Designing a nanobody against a bacterial CheW-like domain

How does a binder hold a surface where charge and grease lie side by side? That was the problem posed by our target, a bacterial CheW-like domain-containing protein. Along one short stretch, its Asp22, Glu25 and Arg26 sat among the hydrophobic Leu21, Val24 and Val27, with backbone groups also available for hydrogen bonding. Every structure and effect on binding here came from a prediction model, so take them as plausible guesses rather than measurements.

The target sequence: MNRSAQLLVFTLDEQRYALSLDLVERVVRAVAVTPLPDAPEIVLGIINVQGRIVPVINMRNCFRLQDKKLRPSDQFIILATARRTFALAVDAVLGVVKCPSGGVVSTGDILPRMERVEGVMILADGMILISDIEKILSLGDETALNDRLKEFGDLNAEVGDELPEQVNEQ

The starting nanobody: QVQLQESGGGLVQPGGSLRLSCAASGFTISDYPMRWYRQAPGEEREFVAFILNFGDLKNYADSVKGRFTISRDNGKNTLYLQMNSLKPEDTAVYFCVALIEGGTWSWGQGTQVTVSS

A model of the two together, with the target as the first chain:
């Protein structure tokens, strides 16, 4: 039980967001994303992380922000949840903050339309939107994604390994 | 095979210093965030320090901030925890920890630190 949970802070545009540090496998520079045909809209595509095929989530789509083309300066946060490993495409990782006791306001009270935000940390210099990682992929999205990944894997097996490793230390 | 081996613990007087080491094998520590946790007898494991694999971002529990420093030597594939101004409440088994390979938490065996007058 951790009342002082540590949060990794990232940005999309000028807005700060956060997620549990316990889920963070690694942070890397953005690499080219391979499109995954017929994947859920929230999925940008896939990348190869040391032999694992990892879906990349369009965080702008998650928060209903204007789409932007991935840039070399963008970063991927690779998360390991109980259900799966996936990557979040973000503008930049800023740092880590401690989630204060009583400093988080539930979104139901203030931001009722922010489905993928579990709370807001209000600070003197603005706010940080705490992401609800479990709500990023719906069960329907998970099923569709699994089907597309299986099809991708079957095709690679028939024609050989097509996707080179894209994520190493840089 | 991923392995983490801590060393450098021991008995020290209050106000003293220790440097813990964690030798890693089976993976490259510069590729992954590395963490220190500790566990006092009868207590839950407690976060101590974190170092991100990207940039030089570090984070500490409030109870150790300003006294402990996490670092790594990528050439030796080794993580460190420099502990200064030690207090009796720092007495614990200290663990080196990584989350790697699709969500697997890898823990070292731990090294005992005892701060006693």
């Amino acid at each position: 039980m951790n009342r002082s949970a540590q949060l990794l802070v990232f940005t999309l545009d000028e807005q700060r967001y956060a997620l549990s540090l316990d889920l963070v496998e690694r942070v890397v520079r953005a690499v080219a994303v391979t499109p995954l045909p017929d994947a859920p809209e929230i999925v940008l595509g896939i990348i190869n992380v040391q032999g694992r095929i990892v879906p990349v989530i369009n965080m702008r789509n998650c928060f209903r922000l204007q789409d932007k083309k991935l840039r070399p300066s963008d970063q991927f946060i690779i998360l390991a949840t109980a259900r799966r490993t996936f990557a979040l495409a973000v503008d930049a990782v800023l740092g880590v903050v401690k989630c204060p006791s009583g400093g988080v306001v539930s979104t139901g009270d203030i931001l009722p339309r922010m489905e993928r935000v579990e709370g807001v940390m209000i600070l003197a210099d603005g706010m940080i939107l705490i992401s609800d990682i479990e709500k990023i992929l719906s069960l329907g999205d998970e099923t569709a994604l699994n089907d597309r990944l299986k099809e991708f894997g079957d095709l690679n097996a028939e024609v050989g390994d097509e996707l080179p490793e894209q994520v190493n230390e840089q | 095979q991923v392995q983490l081996q801590e060393s450098g613990g021991g008995l020290v007087q209050p106000g003293g210093s220790l440097r813990l080491s964690c030798a890693a094998s089976g993976f490259t520590i510069s590729d992954y965030p590395m963490r220190w946790y500790r566990q006092a007898p009868g207590e839950e494991r407690e976060f101590v320090a974190f170092i991100l694999n990207f940039g030089d971002l570090k984070n500490y529990a409030d109870s150790v901030k300003g006294r402990f420093t996490i670092s790594r030597d990528n050439g030796k594939n080794t993580l460190y925890l420099q502990m200064n101004s030690l207090k009796p409440e720092d007495t614990a088994v200290y663990f080196c920890v990584a989350l790697i390979e699709g969500g697997t938490w890898s823990w070292g065996q731990g090294t005992q630190v005892t701060v006693s007058s």

Numbering ran sequentially along each chain, with no antibody scheme. Each variant carried a swap in the nanobody and was compared with the parent sequence, meaning the best design up to that point.

Variant 1. We began with N53E in CDR2, where Asn53 lay against the target's Arg26 and hydrogen-bonded to its Val27 backbone. Computed binding went down, and the model could not place the nanobody reliably. Despite the arginine nearby, a longer, charged side chain was probably a poor substitute for the small amide.

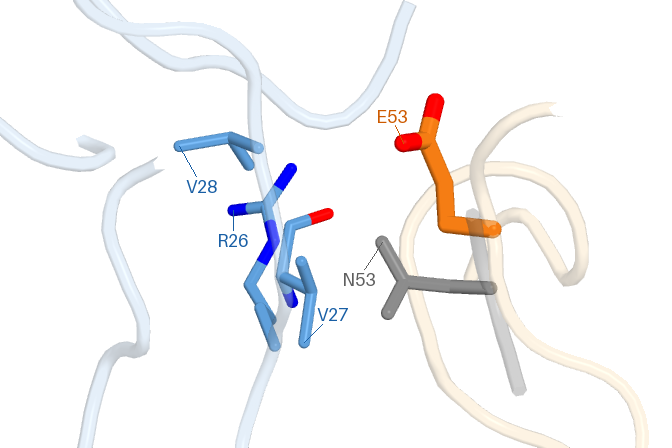
N53E near target Arg26, Val27 and Val28, with the old side chain gray, the new one orange and target residues blue. These views use one predicted model apiece and draw its polar contacts as dashes; the discussion ignores those that don't recur across predictions.

Variant 2. L57I changed a CDR2 leucine that rested on the target's Gly95 and Val96. It was predicted to strengthen binding greatly, and it entered the parent sequence. Ile57 kept only the Gly95 contact, and the nanobody's Arg35 lost its hydrogen bond to the target's Val24 backbone, so the contacts did not explain the gain.

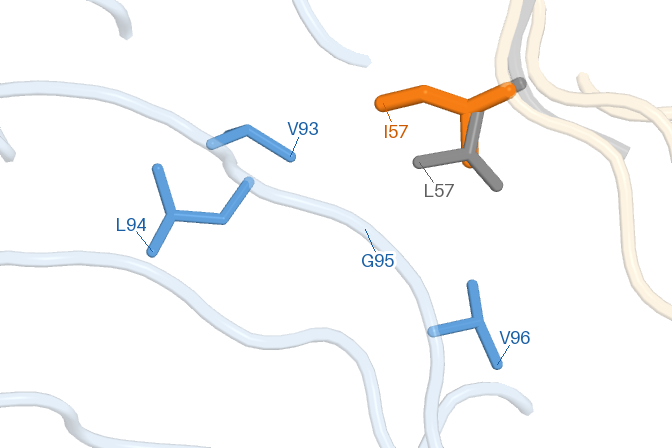
L57I beside target Val93, Leu94, Gly95 and Val96.

Variant 3. Over in CDR3, W105R replaced a tryptophan lying against the target's Met1 and Asp22. The calculation strongly disfavored it. Arg105 formed a salt bridge with Asp22 and hydrogen-bonded to its backbone, but left Met1. Exposed ion pairs compete with water, and this one apparently could not replace the broad ring.

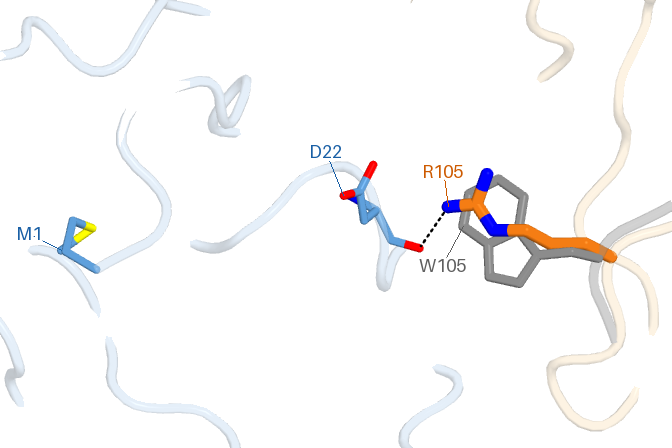
W105R with target Met1 and Asp22.

Variant 4. N53F put an aromatic ring in place of the asparagine that met the target's Arg26 and Val27 backbone. Computed binding fell sharply, leaving no trustworthy pose. Like glutamate, phenylalanine is larger than asparagine and lacks its amide, so both size and hydrogen bonding may have mattered.

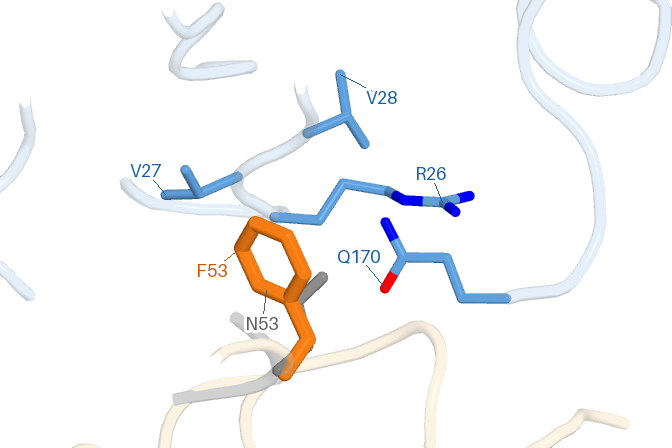
N53F laid onto the parent's pose, near target Arg26, Val27, Val28 and Gln170.

Variant 5. E101Q removed the charge from a CDR3 glutamate that formed a salt bridge with the target's Arg52. Computed binding was essentially unchanged, and the parent stayed. Gln101 touched the target's Gln50 and Arg52, while the nanobody's Arg35 regained the target's Val24 backbone and its Leu99 reached target Ala80. Either the salt bridge was worth little, or these contacts offset its loss.

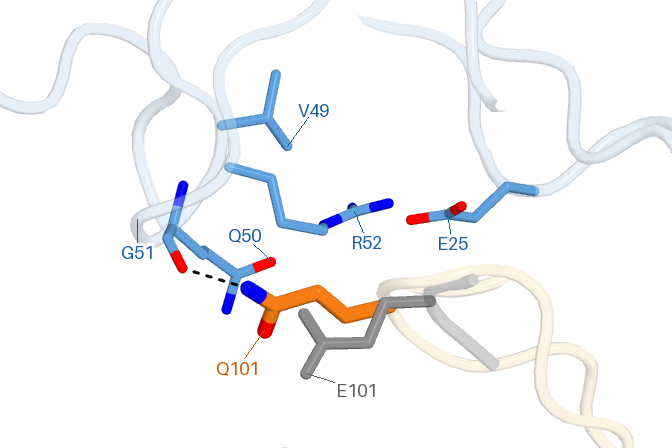
E101Q among target Glu25, Gln50 and Arg52.

Variant 6. In CDR1, Y32L replaced a tyrosine that leaned on the target's Glu25 and Arg26 and hydrogen-bonded to its Gln50. This was predicted to destabilize the complex severely. Leu32 only grazed Glu25 and Arg26, presumably because it offered neither the flat ring nor the hydroxyl.

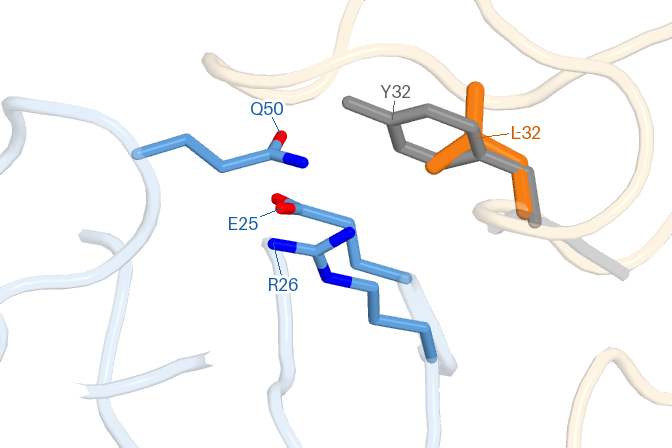
Y32L with target Glu25, Arg26 and Gln50.

Variant 7. R35N shortened the CDR1 arginine that hydrogen-bonded to the target's Leu21 backbone. Computed binding dropped steeply, and the binding mode became uncertain. Asparagine can donate hydrogen bonds too, but it probably could not reach that far.

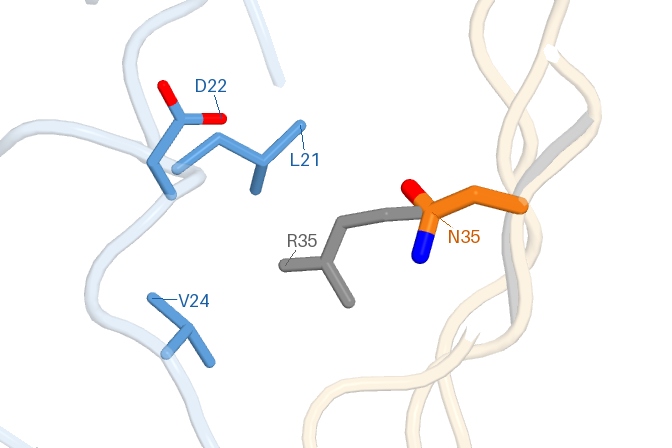
R35N laid onto the parent's pose, near target Leu21, Asp22 and Val24.

Variant 8. E101G removed the side chain that paired with the target's Arg52. The calculation favored it, and it was carried forward. Gly101 just brushed the target's Glu25 and Arg52, while hydrogen bonds appeared from the nanobody's Arg35, Glu44 and Asn59 to the target's Val24 backbone, Asn2 and Gln6, respectively. Since glutamine had made no difference, shedding length may have mattered more than shedding charge.

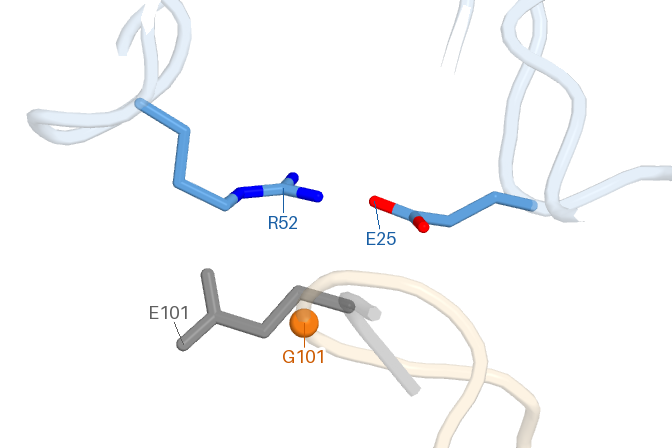
E101G with target Glu25 and Arg52.

Variant 9. W105R came up again, now alongside Gly101, with the tryptophan still covering the target's Met1 and Asp22. It was predicted to weaken binding. Arg105 made the same bonds to Asp22, and a backbone hydrogen bond to target Glu25 moved from the nanobody's Gly102 to Gly101. The nanobody's Tyr37 and Glu44 also lost the target's Met1 and Asn2. Again, the ring seemed more useful than the charge.

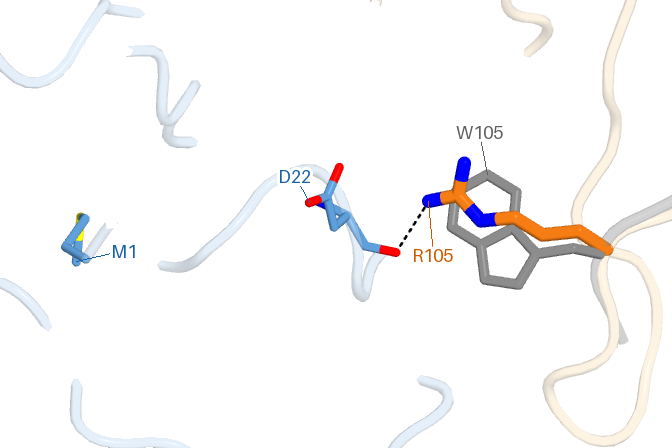
W105R in the Gly101 background, with target Met1 and Asp22.

Variant 10. Y32F took just the hydroxyl from the tyrosine, which here touched the target's Arg26 and hydrogen-bonded to its Gln50. Computed binding went down. Phe32 stayed against Arg26 without the Gln50 bond, and the nanobody's Phe47 lost contact with target Ser4. Taken with the larger penalty for leucine, this suggested that both ring and hydroxyl contributed.

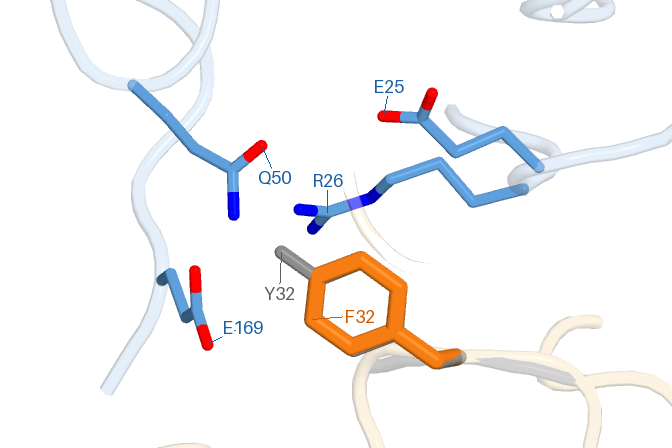
Y32F with target Glu25, Arg26, Gln50 and Glu169.

Variant 11. F50Y added a hydroxyl to the CDR2 phenylalanine that sat against the target's Leu21 and Val96. The swap was heavily disfavored by the calculation, which found no dependable pose. These hydrophobic neighbors may have offered the hydroxyl neither room nor a partner.

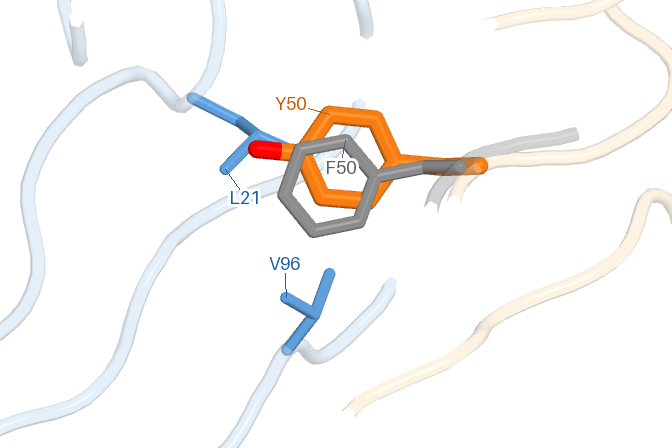
F50Y with target Leu21 and Val96.

Variant 12. F50D exchanged that same ring, next to the target's Leu21 and Val96, for a short acid. It was predicted to weaken binding greatly, again with an uncertain pose. Burying a carboxylate is costly, and both swaps here pointed to a preference for a nonpolar side chain.

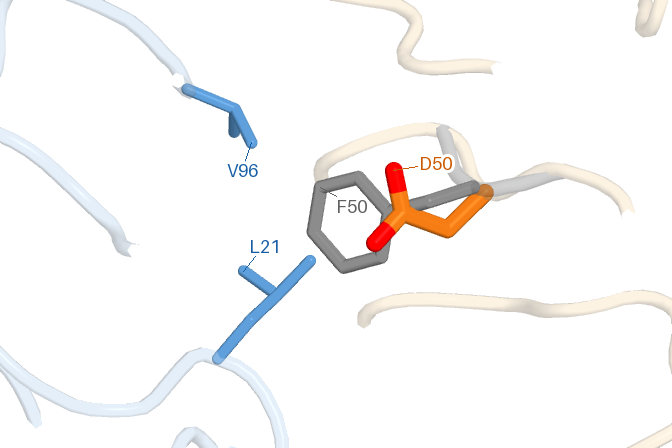
F50D laid onto the parent's pose, with target Leu21 and Val96.

Variant 13. G103D gave a side chain to a CDR3 glycine that lightly touched the target's Glu25, Ala80 and Thr85. It was predicted to destabilize the complex. Asp103 found no lasting partner; the nanobody's Gly101 gained a backbone hydrogen bond to target Glu25, and its Glu44 lost target Asn2. Perhaps the loop needed glycine's flexibility, or Glu25 repelled the acid.

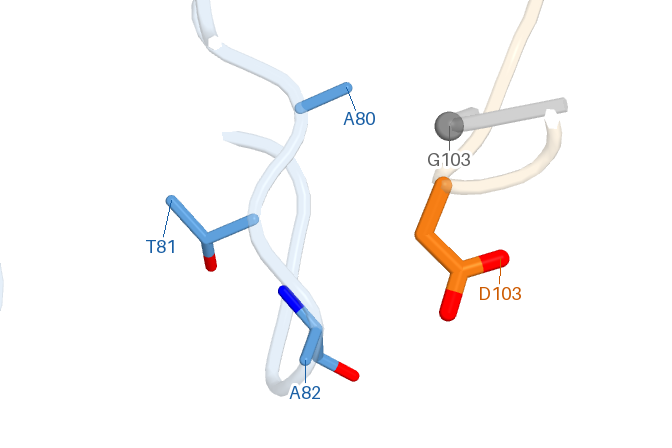
G103D near target Ala80, Thr81 and Ala82.

Variant 14. L52V trimmed the CDR2 leucine that contacted the target's Val27. Computed binding went down a long way, and the model lost confidence in the placement. Valine is hydrophobic too, but its shorter, differently branched shape probably fitted poorly.

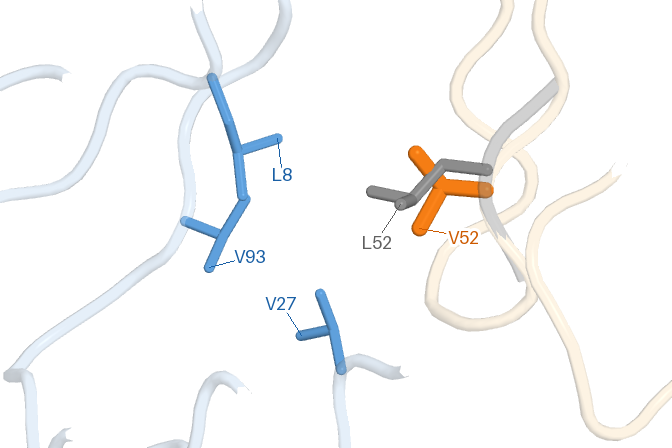
L52V with target Leu8, Val27 and Val93.

Variant 15. P33A replaced the CDR1 proline that pressed against the target's Glu25 and Arg26. It was predicted to stabilize the complex and joined the parent sequence. Ala33 made a backbone-to-backbone hydrogen bond with Glu25. Proline has no backbone NH, so supplying one was the likely benefit. It came even though the nanobody's Asp31 lost its backbone bond to target Arg26, and its Tyr37 and Glu44 lost target Met1 and Asn2.

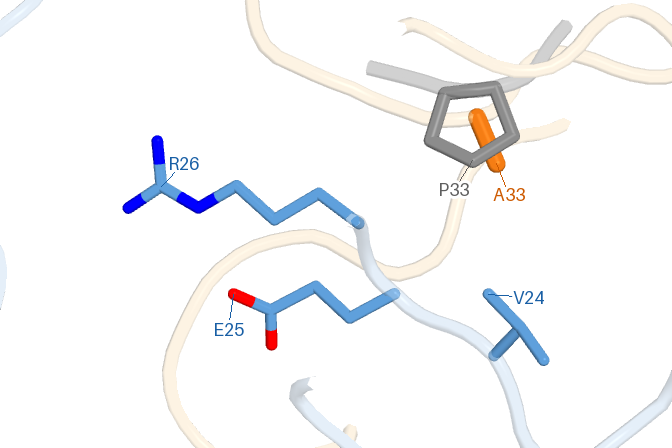
P33A beside target Val24, Glu25 and Arg26.

Variant 16. G101D placed an acid at the glycine that skimmed the target's Glu25 and Arg52. Computed binding stayed about level, and glycine was retained. Asp101 restored a salt bridge to Arg52 with no net benefit, consistent with this position tolerating short residues while gaining little from charge.

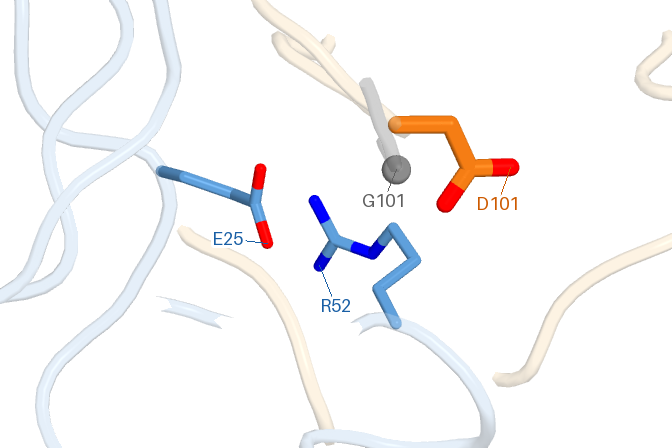
G101D with target Glu25 and Arg52.

Variant 17. L52W enlarged the leucine facing the target's Val27. The calculation strongly disfavored it and gave no reliable pose. With valine also penalized, this spot seemed to select for leucine's size and shape beyond mere hydrophobicity.

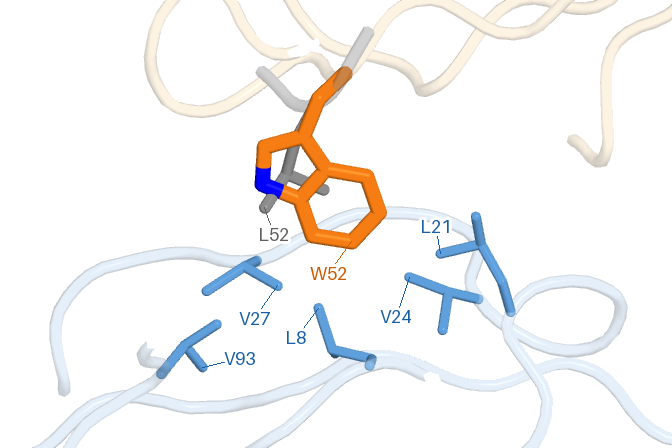
L52W among target Leu8, Leu21, Val24, Val27 and Val93.

The best design overall was therefore P33A+L57I+E101G. It had a confidently modelled interface and was predicted to bind far more strongly than the starting nanobody.

Its sequence: QVQLQESGGGLVQPGGSLRLSCAASGFTISDYAMRWYRQAPGEEREFVAFILNFGDIKNYADSVKGRFTISRDNGKNTLYLQMNSLKPEDTAVYFCVALIGGGTWSWGQGTQVTVSS

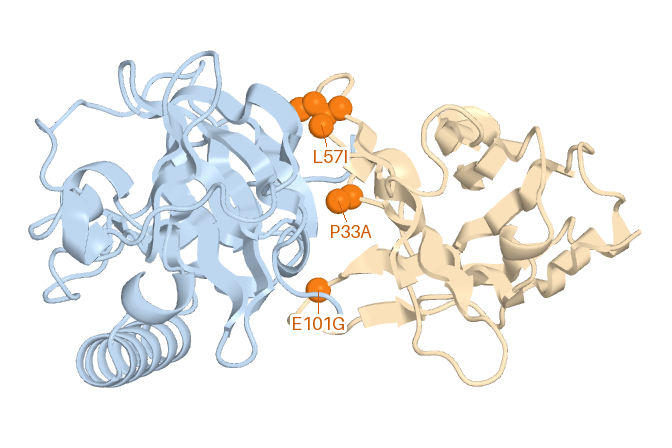
The whole final complex, with the target pale blue, the nanobody pale orange and side chains that differ from the start as orange spheres.

So what did this target want? The predictions favored hydrogen bonds to its backbone: from the nanobody's long Arg35 to Leu21 and Val24, from the freed backbone of Ala33 to Glu25, and from the compact Asn53 to Val27. They favored closely fitted nonpolar side chains, with Phe50 on target Leu21, Leu52 on target Val27 and Ile57 on target Gly95. They also preferred Tyr32, with its ring on target Arg26 and its hydroxyl toward Gln50, and Trp105 against target Asp22. The nanobody's Phe54, Asn59, Asp62 and Leu99 made further contacts but were never varied.

In CDR3, the predictions favored a short residue at 101 and glycine over aspartate at 103. They argued against polar groups at nanobody position 50, resizing 52, enlarging 53, shortening 35, and giving up the rings at 32 or 105. Above all, they gave no reason to chase the target's charges, since new salt bridges to Asp22 and Arg52 brought no gain in computed binding.